# Nanobody design against a Deinococcus DUF309 protein

The target is a DUF309 domain-containing protein from Deinococcus, possibly a single domain of it. Its site is helical. Tryptophans, histidines and aliphatic residues form a largely nonpolar patch, bordered by arginines, lysines and a tyrosine.

Target sequence: MNGPDHWTDRDAQAFARGAALFARGEWWEAHEAWEEPWQRAAGPDRAFLQALILLAAALHKRWHHGSLTHRNYHKAARYLDTLPPAYGGVDLARLRAEVWEALGDPARRPTLRPAPPATPIAPVPPGP

Starting nanobody (VHH), 122 residues: QVQLQESGGGLVQAGGSLRLSCAASGSTFSIIEMGWYRQAPGKEREFVATIFDIGSANYADSVKGRFTISRDNAKNTVYLQMNSLKPEDTAVYYCAVAGLGSLFDDDDYAYWGQGTQVTVSS

A model of the two together, with the target as the first chain:
């Protein structure tokens, strides 16, 4: 998972490292990896990374701090609403749904999934 | 470190308007969300409005339609336009900002201003 095609190798590698950490439930560490390209990003790339960091923060606070408000998930949704349902090679609509499910179920392990082939947009499942 | 300086408070008659400003200085690159909270005497601090760097805004139900939050990212400054003011809006208004790292803390906001008094008389 390498992010947008226009990224440097440095940014793509940091992004991929964060994706692997996120999939393992290492959400604090995923944000540290994603902060590197975030600092250099602008426009949609920055909104993309910001949404990912907010989703990681939501999961971290839910499962390590016992938070039930999900404020960071709702903040992430505001950034995701500015992006297409697939961005940077990632199926964002799927990720948004998986994180919501994982906020309610500790057995769920959300992960960044590849964007589907160029086809009509699939319906986003109901969520917050 | 981020420093916040509020301004624009004062005394106004009910139905009047005020515009609050809050300028951020220091390590401002990491600021992603800026907002306003208020605290009346003897009450808990309450949310008023926030705005993200992408321009998306949120408001407390009690101020929707009367208050407008905006920001100038180049100046790292947030504004609160307060119209149709009521005596119930009387409070000290605090500027607050969130950076990236504060997202993982129990408190959403890492930095707070000193506050500016808004008094709305009948």
């Amino acid at each position: 998972m390498n992010g947008p095609d226009h990224w440097t190798d440095r940014d793509a590698q940091a992004f991929a490292r964060g994706a692997a950490l996120f999939a393992r439930g290492e959400w604090w560490e995923a944000h540290e990896a994603w902060e590197e390209p975030w600092q250099r990003a602008a426009g949609p790339d920055r909104a993309f990374l910001q949404a990912l960091i907010l989703l990681a923060a939501a999961l971290h606070k839910r499962w390590h701090h016992g938070s039930l408000t999900h404020r960071n998930y709702h903040k992430a949704a505001r950034y995701l609403d500015t992006l297409p349902p697939a961005y940077g090679g990632v199926d964002l609509a799927r990720l948004r749904a998986e994180v919501w499910e994982a906020l309610g179920d500790p057995a769920r392990r959300p992960t960044l999934r590849p964007a589907p082939p160029a086809t009509p947009i699939a319906p986003v499942p109901p969520g917050p | 470190q981020v420093q916040l300086q509020e301004s624009g408070g004062g005394l106004v008659q009910a139905g009047g308007s005020l515009r609050l400003s809050c300028a951020a200085s220091g390590s401002t690159f990491s600021i992603i969300e800026m907002g306003w909270y208020r605290q009346a005497p003897g009450k808990e601090r309450e949310f008023v409005a926030t705005i993200f760097d992408i321009g998306s805004a949120n408001y407390a139900d009690s101020v929707k339609g009367r208050f407008t939050i905006s920001r100038d990212n180049a100046k790292n400054t947030v504004y609160l336009q307060m119209n149709s003011l009521k005596p119930e809006d009387t409070a000290v208004y605090y500027c607050a900002v969130a950076g990236l790292g504060s997202l993982f803390d129990d408190d959403d906001y890492a930095y707070w201003g000193q506050g500016t008094q808004v008094t709305v008389s009948s």

Numbering is sequential along each chain rather than by an antibody scheme. The structures here are modeled, so every effect on binding is a prediction and not a measurement. Each design is made from, and compared with, the baseline, meaning the best design so far. All changes are in the nanobody.

## The CDR3 patch and the CDR2 edge

The first design combines Leu100→Trp and Phe104→Met in CDR3 and is a far poorer predicted binder. In the baseline, Leu100 rests on target Glu35, Trp38 and Ile53, while Phe104 lies against target Trp28, His31, Ala56, Ala57 and His60. The new design finds no reliable binding pose. The indole may be too large, or methionine may be a poor substitute for a flat ring.

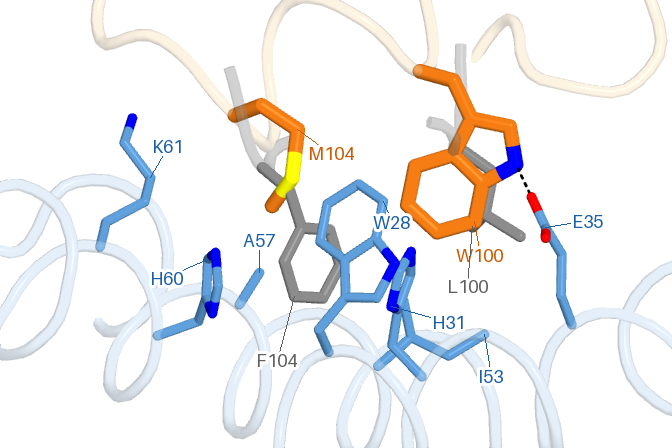
Leu100→Trp and Phe104→Met near target Trp28, His31, Glu35 and Ile53, with old side chains gray, new ones orange and target residues blue. In every panel, a dashed line is a polar contact in that particular model; only those that persist from model to model count as bonds in the text.

Ile54→Leu, in CDR2, is disfavored by the calculation. Both isomers pack against target Tyr79, and the binder's Phe104 even gains contacts with target Trp27 and His65, so the contacts do not explain the loss.

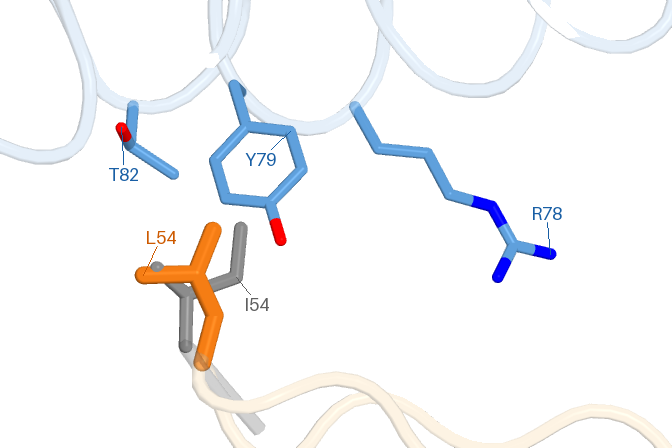
Ile54→Leu beside target Arg78, Tyr79 and Thr82.

Pairing Ser30→Ile in CDR1 with Asp53→Tyr in CDR2 gives a much poorer predicted binder. Ser30 only grazes target Trp38, whereas Asp53 packs against and hydrogen-bonds to target Tyr79. With both small polar residues enlarged, no convincing complex forms, and either change could be responsible.

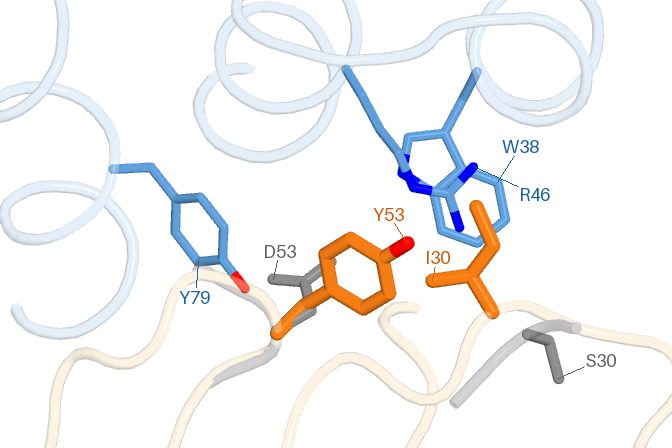
Asp53→Tyr and Ser30→Ile laid onto the baseline pose, near target Trp38, Arg46 and Tyr79.

Asp53→Glu alone yields a better predicted binder. The side chain trades its contacts with target Tyr79 for packing and a salt bridge with target Arg46. The extra methylene probably brings the carboxylate within reach of that positive charge. This design becomes the baseline.

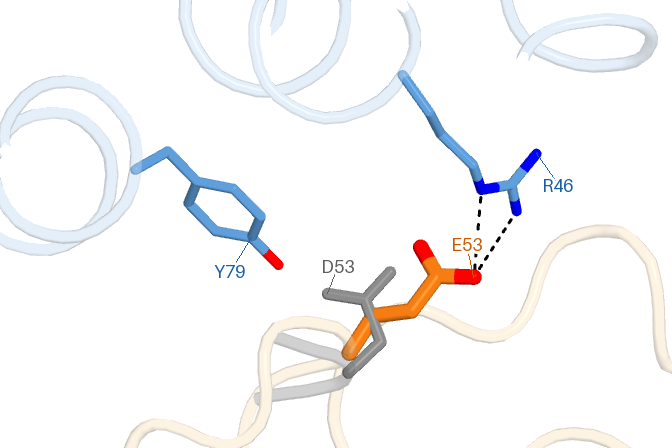
Asp53→Glu with target Arg46 and Tyr79.

## The surfaces around target Trp38, Leu54 and Arg78

The calculation disfavors Ser56→Trp in CDR2 together with Leu100→His. Trp56 leans on target Arg78 where serine made a hydrogen bond. His100 hydrogen-bonds to target Glu35 and Gln50 but loses the contact with target His31 that leucine has in this baseline. The binder's Ile32, Phe52 and Glu53 also lose some packing, so the new polar bonds may come at the cost of overall fit.

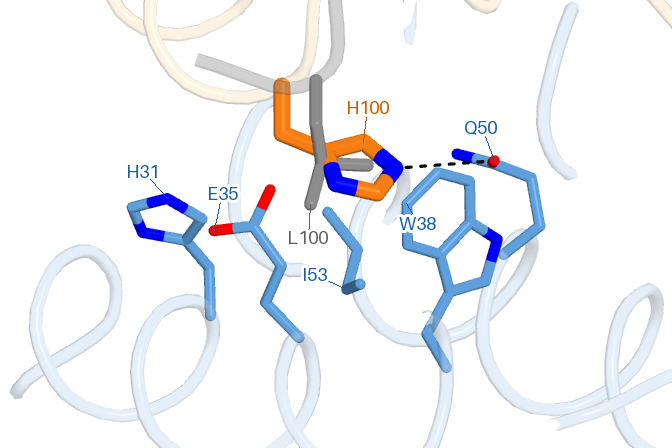
Leu100→His among target His31, Glu35, Trp38, Gln50 and Ile53.

With Glu53→Leu and Leu100→Tyr, the design is a far poorer predicted binder. Leucine cannot form the salt bridge to target Arg46, and tyrosine brings a larger ring to the space beside target Trp38. No dependable pose emerges to tell these effects apart.

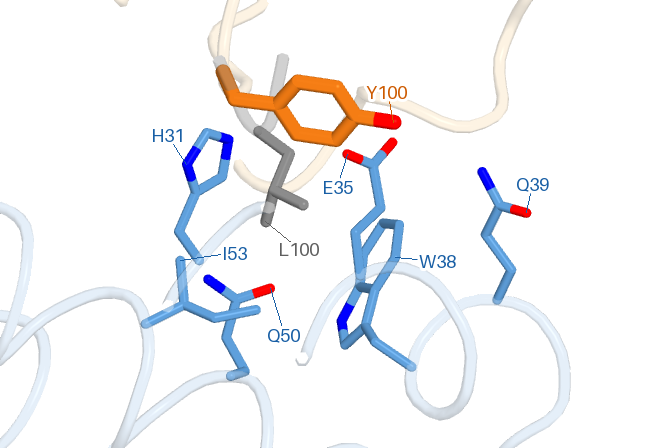
Leu100→Tyr laid onto the baseline pose, near target His31, Glu35, Trp38 and Ile53.

Leu103→Ser, in CDR3, is strongly disfavored by the calculation. The backbone hydrogen bond to target Asn72 survives, but the packing against target Leu54 disappears. Since this is the only change, it suggests that the position needs a nonpolar side chain long enough to cover that leucine.

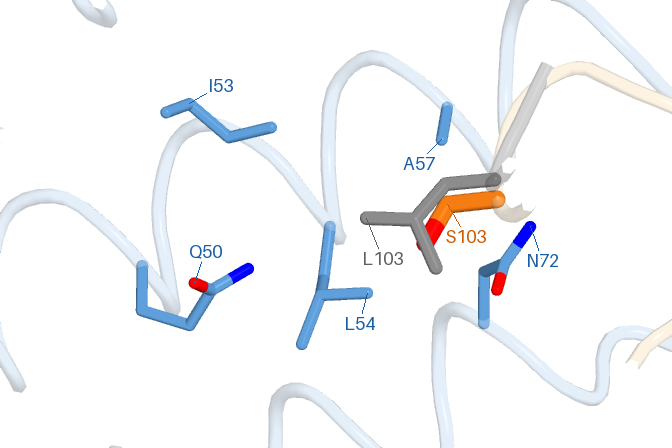
Leu103→Ser near target Ile53, Leu54, Ala57 and Asn72.

Ser56→Gln leaves predicted binding about the same. Glutamine packs along target Arg78 instead of hydrogen-bonding to it, and the binder's Asn58 loses its own bond to that arginine. These bonds appear to be replaceable. The baseline keeps serine.

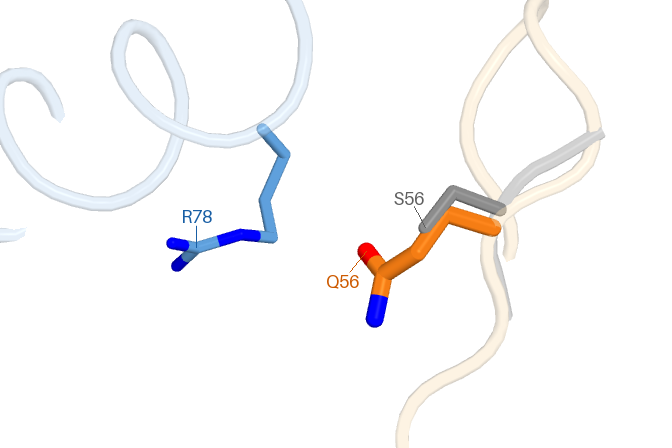
Ser56→Gln beside target Arg78.

A much poorer predicted binder results from Leu103→Tyr with Phe104→Ile, and its placement on the target is uncertain. In the baseline, Leu103 covers target Leu54, and Phe104 spreads over the patch that now includes target Trp27. Exchanging their aliphatic and aromatic characters keeps the pair largely nonpolar, which suggests that shape matters too.

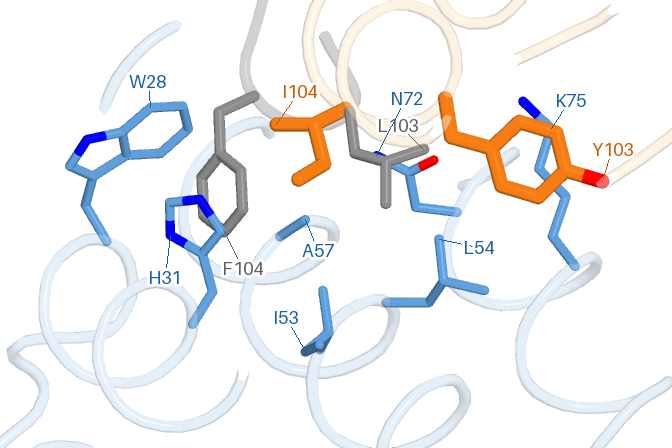
Phe104→Ile and Leu103→Tyr near target Trp28, His31, Leu54 and Ala57.

Ile54→Gln plus Leu103→Arg is heavily disfavored by the calculation. Polar side chains replace the hydrophobic ones that meet target Tyr79 and Leu54, respectively, and the model settles on no trustworthy pose. Arginine may also be unwelcome on a site already rich in positive charge.

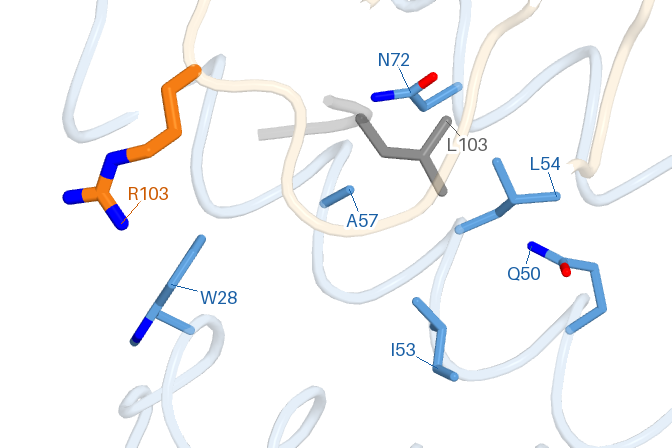
Leu103→Arg laid onto the baseline pose, near target Ile53, Leu54, Ala57 and Asn72.

The design with Leu100→Ile and Phe104→Tyr is a far poorer predicted binder. Ile100 keeps most of leucine's packing but misses target His31. Tyr104 hydrogen-bonds to that histidine, yet loses target Trp27, Ala56 and the backbone bond to His65. The binder's Asp108 also loses its salt bridge to target Lys61. The added hydroxyl may shift the loop, though the branching at position 100 could contribute.

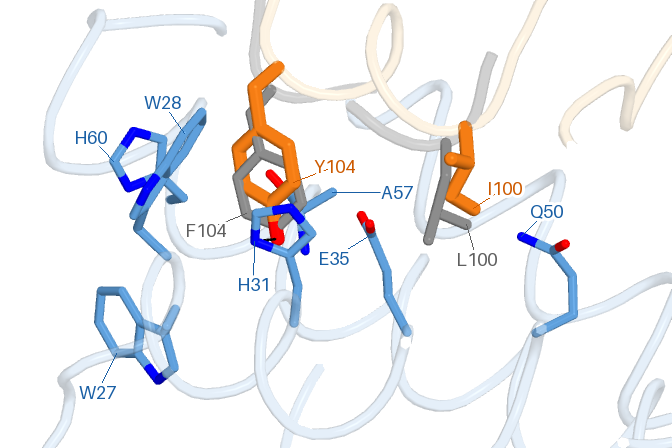
Phe104→Tyr and Leu100→Ile near target Trp27, Trp28, His31, Glu35 and His60.

The calculation strongly disfavors Glu53→Pro combined with Ser56→Gln and cannot place the nanobody with confidence. Because Ser56→Gln alone is neutral, proline is the likelier cause. It removes the charge that pairs with target Arg46 and constrains the CDR2 backbone.

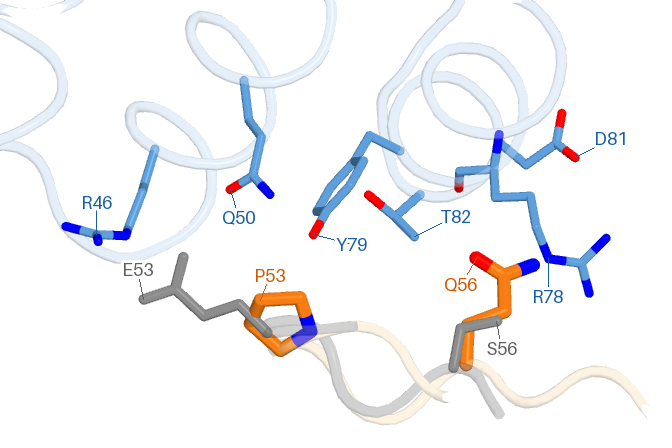
Glu53→Pro and Ser56→Gln near target Arg46, Arg78 and Tyr79.

## The border around target His65 and Lys75

Phe52→Leu in CDR2 and Asp106→Pro in CDR3 together make a better predicted binder. Leu52 keeps the ring's contacts with target Lys75, Arg78 and Tyr79, while Pro106 packs against target His65 where aspartate made a hydrogen bond. The binder's Glu33 gains packing on Lys75, and its Ser56 gains a backbone bond to Arg78 as Asn58 loses its bond there. Leucine may allow a closer approach and proline may stiffen the loop, but their effects cannot be separated. Both enter the baseline.

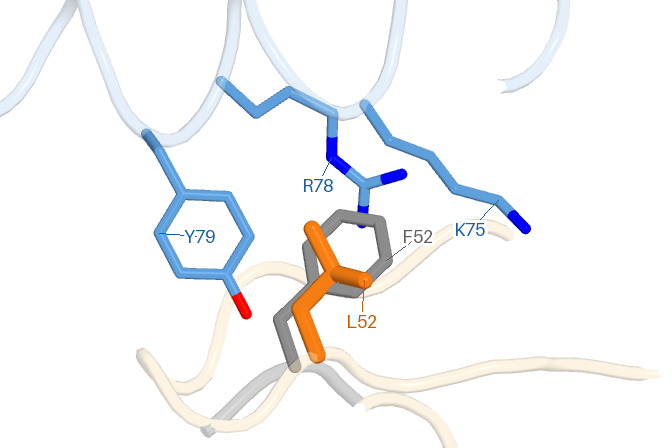
Phe52→Leu against target Lys75, Arg78 and Tyr79.

Leu52→Pro with Asp108→Val, the latter in CDR3, is a much poorer predicted binder. Pro52 has no consistent contact with the target. Val108 merely brushes target Trp28, in place of salt bridges to target Lys61 and Arg71. The binder's Glu33 also loses its hold on target Lys75, so the design seems to surrender much of its charge pairing.

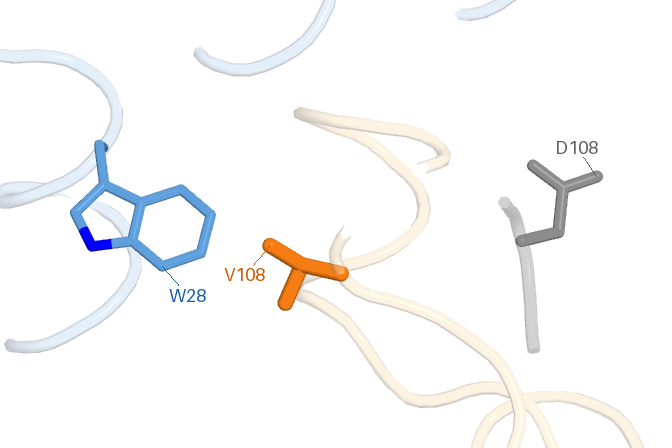
Asp108→Val near target Trp28, with the baseline binder laid onto the new pose.

Ile32→Met in CDR1, along with Asp108→Tyr, is disfavored by the calculation. Met32 retains isoleucine's contact with target Gln50 but not with Trp38. Tyr108 hydrogen-bonds to target Lys75, which may not make up for the lost salt bridges to Lys61 and Arg71.

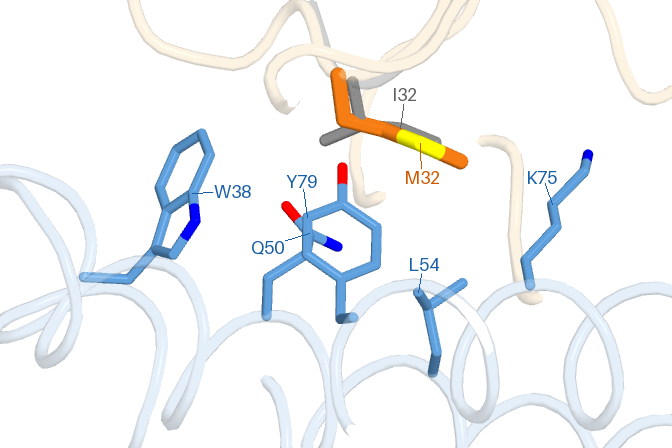
Ile32→Met near target Trp38, Gln50 and Leu54.

## CDR1 and the middle of CDR3

The calculation favors Phe29→Ser in CDR1 with Leu103→Ile. Phe29, which starts out against target Gln39, has no stable contact in this baseline, and serine only skims target Trp38, Gln39 and Arg46. Ile103 keeps the packing on target Leu54 and the backbone bond to Asn72, and trades packing on Asn72 for Ala57. The binder's Phe104 now reaches target Ile53 and its Ile54 reaches Arg78, although Ser56 loses its hydrogen bonds to that arginine. A snugger CDR3 or the removal of an idle ring could explain the gain. Both changes are carried forward.

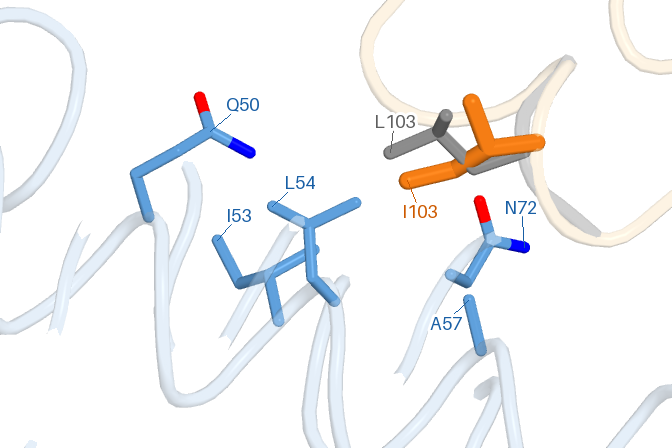
Leu103→Ile near target Ile53, Leu54, Ala57 and Asn72.

Ser30→Arg and Phe104→Asp produce a far poorer predicted binder. Arg30 forms a salt bridge with target Glu35, replacing the serine's hydrogen bond to target Gln39 in this baseline. Asp104 abandons the ring's whole patch and just grazes target Lys61, while the binder's Ile103 loses target Leu54 and Asn72. A small charged group is probably a poor match for this nonpolar surface.

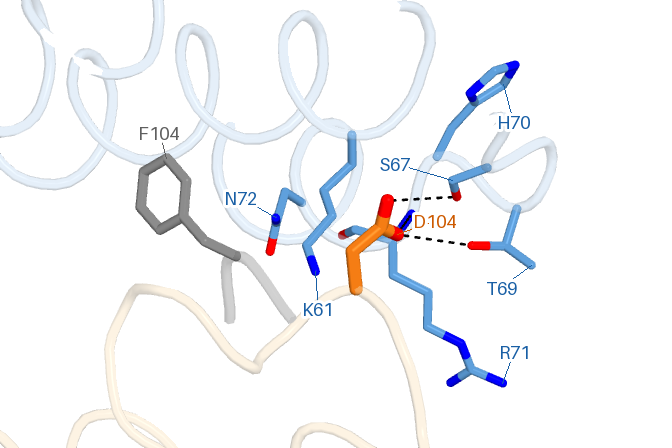
Phe104→Asp near target Lys61, Arg71 and Asn72, with the baseline binder laid onto the new pose.

Gly101→Met, in CDR3, is sharply disfavored by the calculation. Glycine lightly touches target Trp28 and His31. Methionine packs against Trp28, and the binder's Ser29 and Ser30 gain contacts, but its Phe104 loses target Trp27, Ile53 and the backbone bond to His65. The added bulk, or the loss of glycine's backbone freedom, seems to unseat the ring.

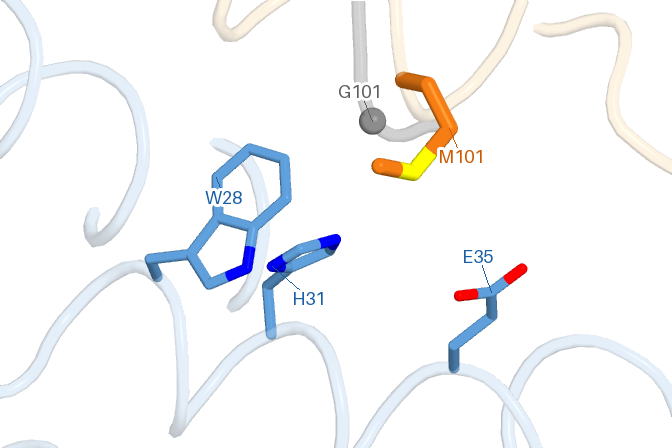
Gly101→Met near target Trp28, His31 and Glu35.

## The final complex

The best design carries Phe29→Ser, Phe52→Leu, Asp53→Glu, Leu103→Ile and Asp106→Pro. It is a far better predicted binder than the starting nanobody, and its interface is modeled with confidence.

Final sequence: QVQLQESGGGLVQAGGSLRLSCAASGSTSSIIEMGWYRQAPGKEREFVATILEIGSANYADSVKGRFTISRDNAKNTVYLQMNSLKPEDTAVYYCAVAGLGSIFDPDDYAYWGQGTQVTVSS

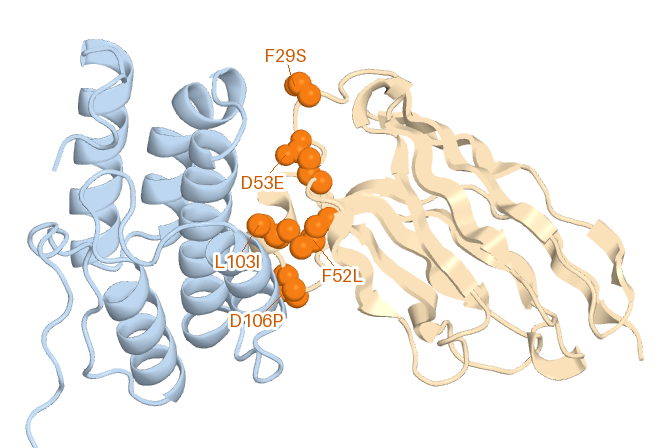
The whole final complex, with the target pale blue, the binder pale orange and side chains that differ from the start as orange spheres.

## What the target wants

The predictions favor a closely fitted hydrophobic CDR3. The binder's Phe104 covers the patch around target Trp28, His31 and Ala57, Leu100 meets target Trp38 and Ile53, and a branched aliphatic residue at 103 covers target Leu54. Glycine is preferred at 101. Every design that replaces Leu100 or Phe104 fares worse, although each also carries a second change.

Around this core, the predictions favor acidic residues facing the basic border. The binder's Glu53 pairs with target Arg46, Glu33 with Lys75, and Asp108 with Lys61, Arg71 and, in the final complex, Lys75. Aliphatic side chains suit binder positions 32, 52 and 54, with isoleucine preferred over leucine at 54. Position 56 accepts serine or glutamine, 106 accommodates proline, and 29 needs no ring.

The calculations argue against small or polar residues at 103, bulk at 101, proline at 52 or 53, and removing the acids at 53 or 108. They also disfavor designs that gain a polar contact while giving up CDR3 packing.